Student: How does a small binder grip a site where greasy side chains sit among flexible, positively charged lysines and exposed loop backbone? The target is a bacterial four helix bundle protein, and the minibinder has 67 residues.

Target sequence: MQKFDLEDRTTEFAKRVIRLCKAVPKNSMNNRLIGQVVGSAGSVGANYREANDSLGKKDFVHRLKISRKESKEAIHWLELIAEANPELKTRMNDLFNEAKELRNILSAIIKKVEK

Starting binder: SMTFEERFEAIAEGSKERARENGISPEEARAVARRKLEEFSFIPNVFVIIDLVKEEVERIGARRRAQ

Tutor: It has to cover nonpolar surface while giving any buried polar group a partner. Every structure and binding effect here is predicted by computation, not measured.

At the start, binder F40 ends helix 2 against target K112 and V113. In the following loop, F42 lies on target I109 and K112, I43 on target F60, and P44 and N45 on target N52. From helix 3, V48, D51, L52 and E55 surround target K57. Each candidate makes replacements in the template, meaning the best design so far.

Student: Where does V48T stand relative to the template?

Tutor: Behind it, in the prediction. Threonine keeps valine's contacts with target K57 and F60 and adds a hydrogen bond to the backbone of target G56. That bond probably fails to repay the cost of putting a hydroxyl in a nonpolar spot.

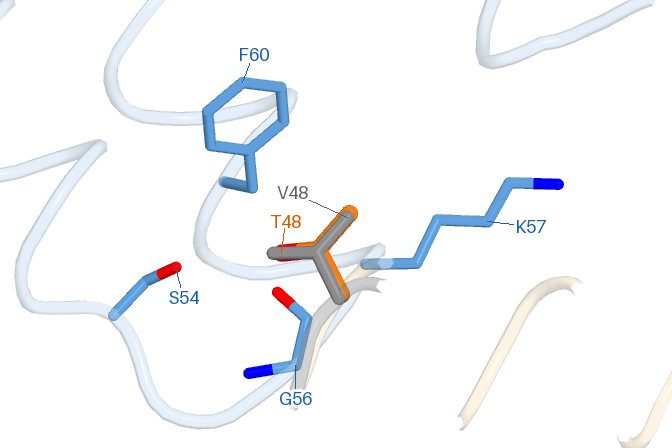
V48T beside target G56, K57 and F60, with the old side chain gray, the new one orange and target residues blue. These views use one predicted model apiece and draw its polar contacts as dashes; the text follows the consensus of the predictions, so the two can differ.

Student: Do F40Y, F47A, L52H and E55D together improve affinity?

Tutor: No, predicted affinity drops sharply, and no reliable bound arrangement emerges. The candidate alters the ring on target K112 and V113, removes another that grazes the target loop, and changes two neighbors of target K57. Blame cannot be divided among them.

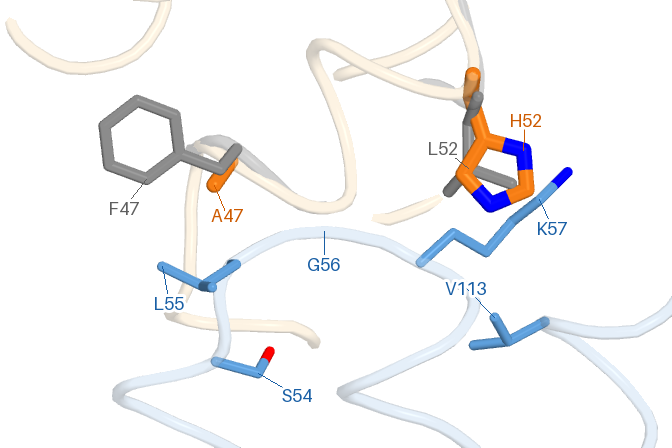
L52H and F47A with target S54, L55, G56, K57 and V113.

Student: Rate E39R with P44E: helps, hurts or neutral?

Tutor: Hurts, as modelled. At the end of helix 2, R39 gains contact with target K112, including a backbone hydrogen bond, but brings positive charge near target K115. E44 loses proline's contact with target N52. Either the repulsion or that loss could be responsible.

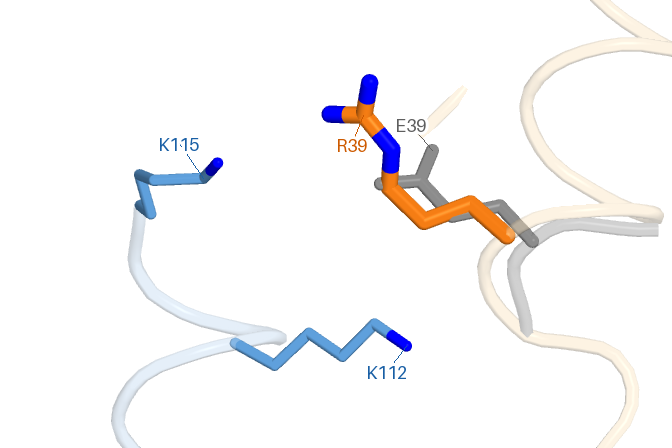
E39R with target K112 and K115.

Student: Does D51E with E55Q hurt binding?

Tutor: Yes, predicted binding suffers badly, and the binder's placement becomes uncertain. In the template, D51 hydrogen bonds to the backbone of target K57, while E55 forms a salt bridge with its side chain. Lengthening one acid and neutralizing the other may disturb both holds on that lysine.

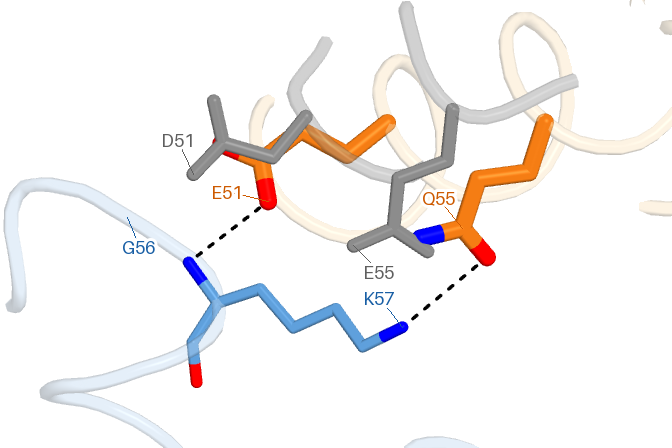
D51E and E55Q with target G56 and K57.

Student: Does F42W do anything to binding?

Tutor: Yes, it is predicted to weaken it. Tryptophan rests on target I109 and K112 just as phenylalanine does, so the contacts don't explain the loss. The larger ring may simply fit the loop less comfortably.

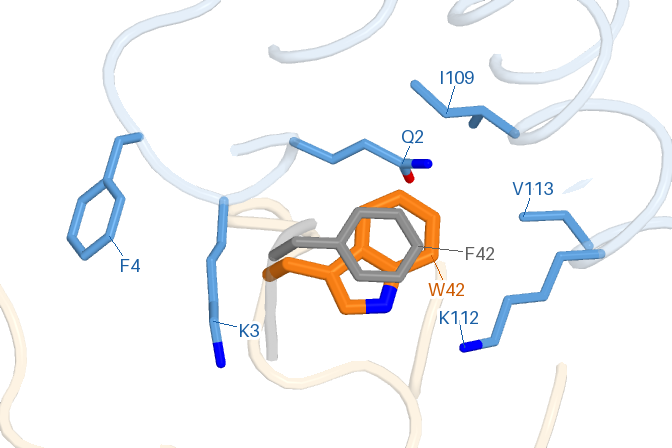
F42W with target I109, K112 and neighboring residues.

Student: Where does the combination of P44R, V48G, D51S and E55Y stand?

Tutor: Far behind the template in the prediction, with no trustworthy complex. It replaces the proline on target N52, strips away the side chain on target F60 and removes both acids beside target K57. Glycine also tends to destabilize helices, so there are several plausible causes.

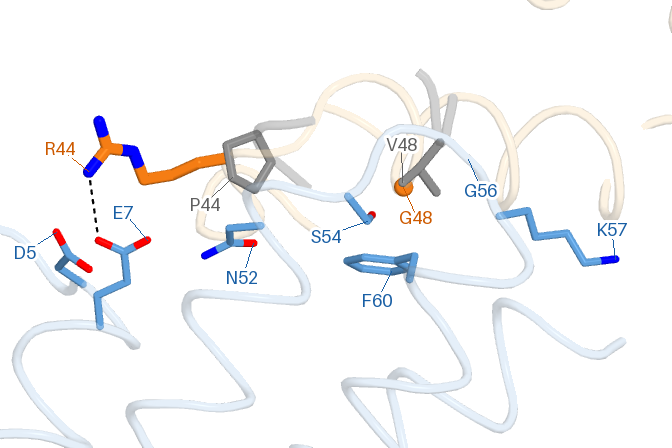
P44R and V48G with target N52, K57, F60 and surrounding residues.

Student: Does N45Q improve affinity?

Tutor: No, computed affinity falls. Binder N45 hydrogen bonds to the backbone of target N52 and S54, and to the S54 side chain. Glutamine loses these bonds and leans on target D53, while binder F42 slips off target K112. The extra carbon seems to carry the amide past its partners.

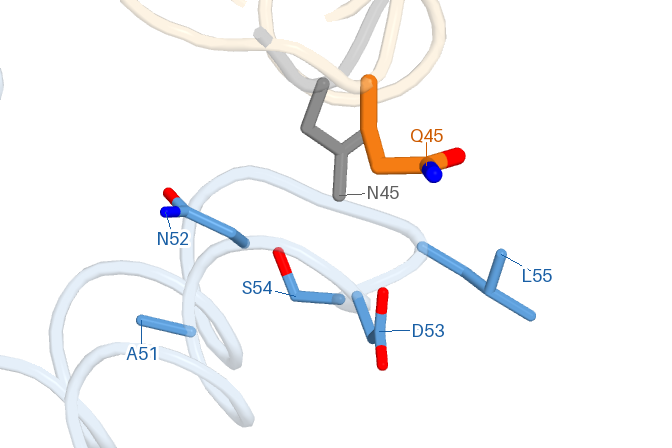
N45Q with target N52, D53, S54 and their neighbors.

Student: How would you rate F40V with F47M?

Tutor: The pair is predicted to hurt. Valine still reaches target K112 but loses target V113, and methionine only brushes the target loop, much as F47 does. Reduced nonpolar coverage at position 40 is a reasonable suspect, though it isn't tested alone.

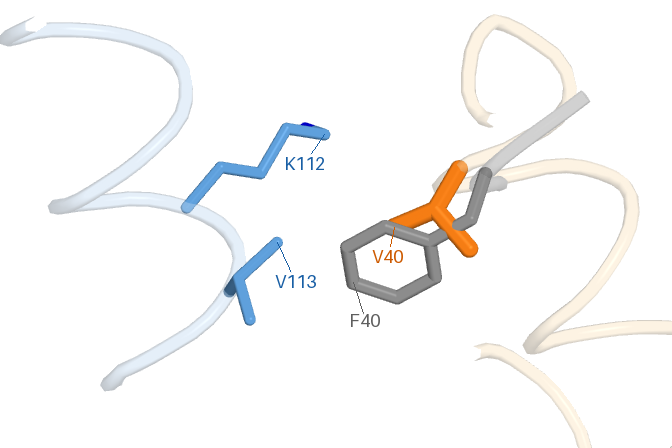
F40V with target K112 and V113.

Student: Does D51Q hurt binding?

Tutor: Yes, severely, according to the prediction: this one replacement leaves no dependable binding mode. Aspartate offers a charged hydrogen bond acceptor to the backbone of target K57. Glutamine is both longer and neutral, and either difference could matter.

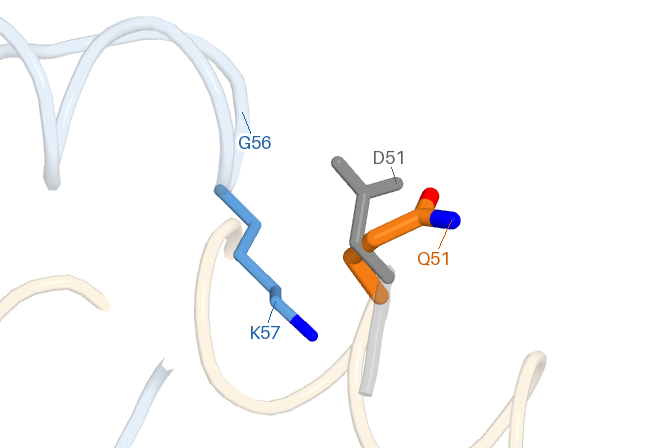
D51Q with target G56 and K57.

Student: Do F42E, P44A, N45S and F47E together change binding?

Tutor: Yes, modelled binding weakens, and the binder shifts. E42 trades target I109 and K112 for Q2, and A44 meets target F60 while binder I43 leaves it. S45 loses asparagine's hydrogen bonds, and E47 only skims target L55. The new contacts apparently don't make up for the old.

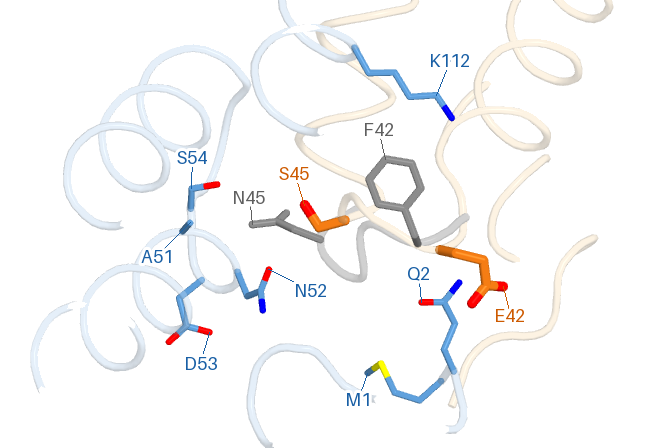
N45S and F42E with target Q2, N52, S54, K112 and nearby residues.

Student: Where does F47P stand against the template?

Tutor: Ahead in the prediction, so it becomes the template. Both residues only graze target S54, L55 and G56, which leaves the gain unexplained by contacts. Proline is often welcome in a helix's first turn, and here it may steady the start of helix 3.

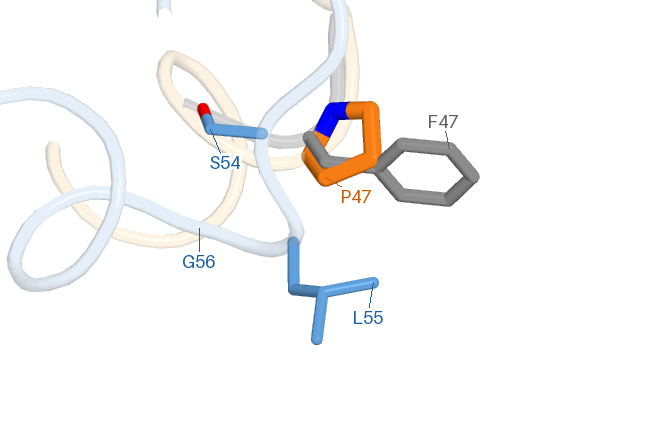
F47P with target S54, L55 and G56.

Student: Does D51N improve affinity?

Tutor: No, predicted affinity falls steeply, and the binder has no clear placement. Asparagine is nearly aspartate's size, so this points to charge. A carboxylate probably accepts the backbone hydrogen bond from target K57 more strongly, and it also complements the lysine's positive charge.

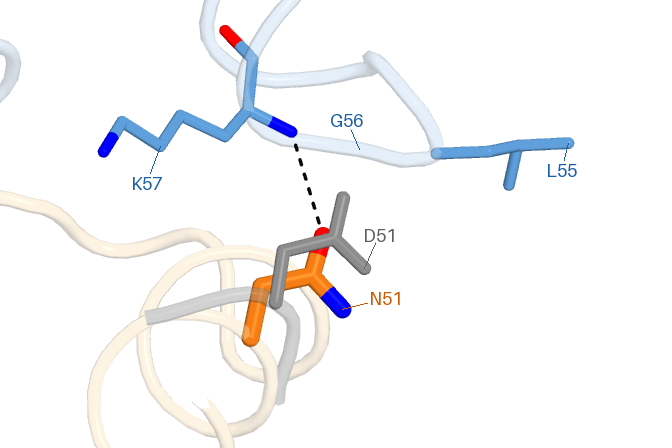
D51N with target L55, G56 and K57.

Student: What is your rating of F42W, P47V, D51N and L52M together?

Tutor: They hurt greatly in the model, again leaving the complex in doubt. The candidate enlarges the ring on target I109, gives up the new proline and changes two contacts with target K57. D51N alone produces a similar result, so this says little about the others.

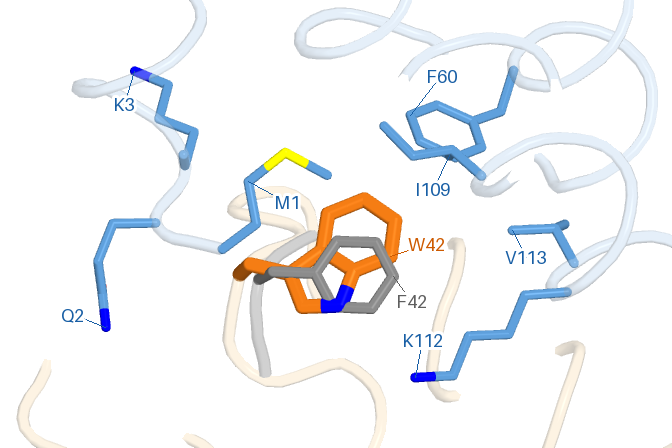
F42W with target I109, K112 and surrounding residues.

Student: Does F42D with P44A hurt binding?

Tutor: Yes, the pair is predicted to hurt. D42 exchanges the ring's packing on target I109 and K112 for a salt bridge with K112, and A44 moves from target N52 to F4. Binder E39 and N45 gain hydrogen bonds too, but these polar additions seem not to offset the lost packing.

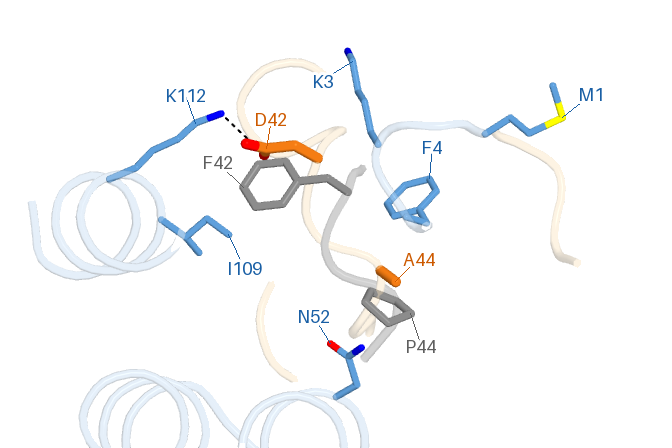
F42D and P44A with target F4, N52, I109, K112 and nearby residues.

Student: Does P47T do anything at all?

Tutor: Not really, predicted binding is about level, and proline stays. Threonine makes only glancing contact with target L55 and G56, and binder N45 loses its packing on target N52. If proline helps by favoring the start of the helix, threonine appears to serve about as well.

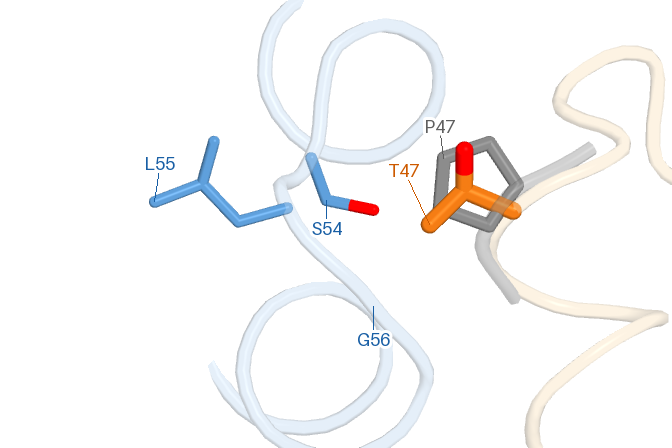
P47T with target S54, L55 and G56.

Student: Where does P44A with N45P stand?

Tutor: Ahead of the template, as computed, and both replacements carry forward. The loop's proline effectively moves along one position. P45 gives up asparagine's hydrogen bonds but covers target N52 and F60, and A44 also meets F60. Binder I43 swings from target F60 to I109 and K112, taking over from F42, and P47 settles on target L55. Better nonpolar packing plausibly explains the gain, though it belongs to the pair.

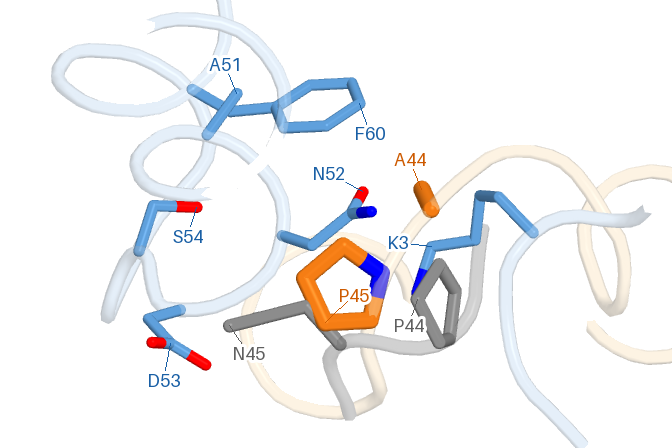
N45P and P44A with target N52, S54, F60 and neighboring residues.

Student: Do F42M, D51E, L52I and E55G together improve affinity?

Tutor: No, predicted affinity drops. M42 gains contact with target M1 and Q2 and a backbone hydrogen bond to target K3. E51 keeps the bond to the backbone of target K57, so a longer acid can fit in this setting. But I52 hardly reaches that lysine and G55 loses the salt bridge, which may outweigh the gains.

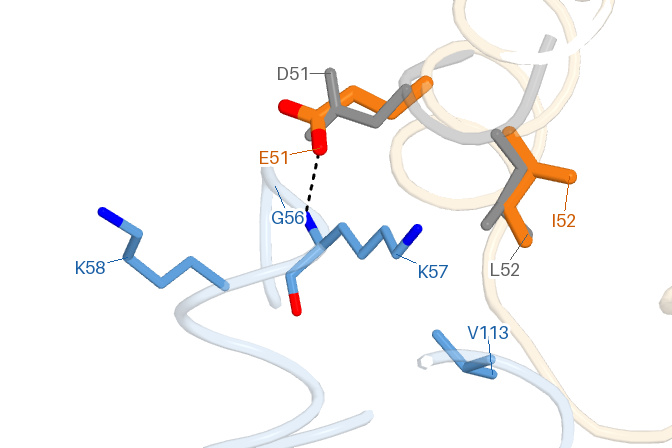
D51E and L52I with target G56, K57, K58 and V113.

Student: How do you rate E27D, A31R, S41K and F42D together?

Tutor: They help in the prediction, and all are kept. Binder F42 now only brushes target K3, whereas D42 lies against target Q2 and bonds backbone to backbone with K3. Aspartate may suit this position now that I43 covers target I109. D27 and R31 in helix 2 and K41 in the loop make no lasting target contact, but could affect the fold or overall charge, so no single replacement earns the credit.

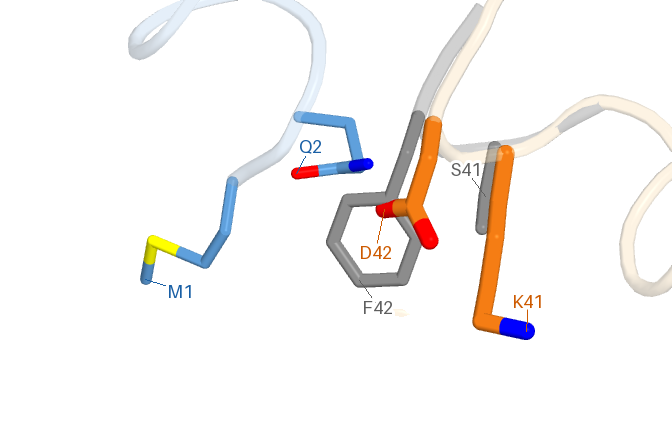
F42D and S41K with target M1 and Q2.

Student: Which design is best overall?

Tutor: That last candidate, which carries E27D, A31R, S41K, F42D, P44A, N45P and F47P. It is predicted to bind far better than the starting design, with a confidently modelled interface.

Final binder: SMTFEERFEAIAEGSKERARENGISPDEARRVARRKLEEFKDIAPVPVIIDLVKEEVERIGARRRAQ

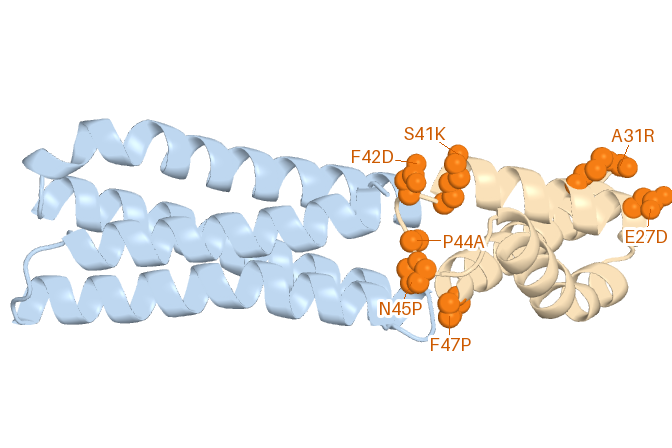
The whole final complex, with the target pale blue, the binder pale orange and side chains that differ from the start as orange spheres.

Student: So what does this target want from a binder?

Tutor: The predictions most clearly favor an acid at binder position 51, bonded to the backbone of target K57. Aspartate is the best supported choice, and neutral amides fare very badly. L52 and E55 complete the grip on that lysine with packing and a salt bridge, although neither is varied alone.

They also favor nonpolar cover: A44, P45 and V48 around target F60, I43 on target I109 and K112, and F40 on target K112 and V113. At the start of helix 3, proline or threonine does better than phenylalanine. Position 42 depends on the loop, with aspartate beside target Q2 and K3 appearing in the best design once I43 has taken over the ring's job.

The predictions argue against removing the charge at 51, putting threonine at 48, or using tryptophan at 42 or glutamine at 45 in the original loop. They also caution against trading nonpolar packing for an extra hydrogen bond or salt bridge, since more polar contacts need not make a better design.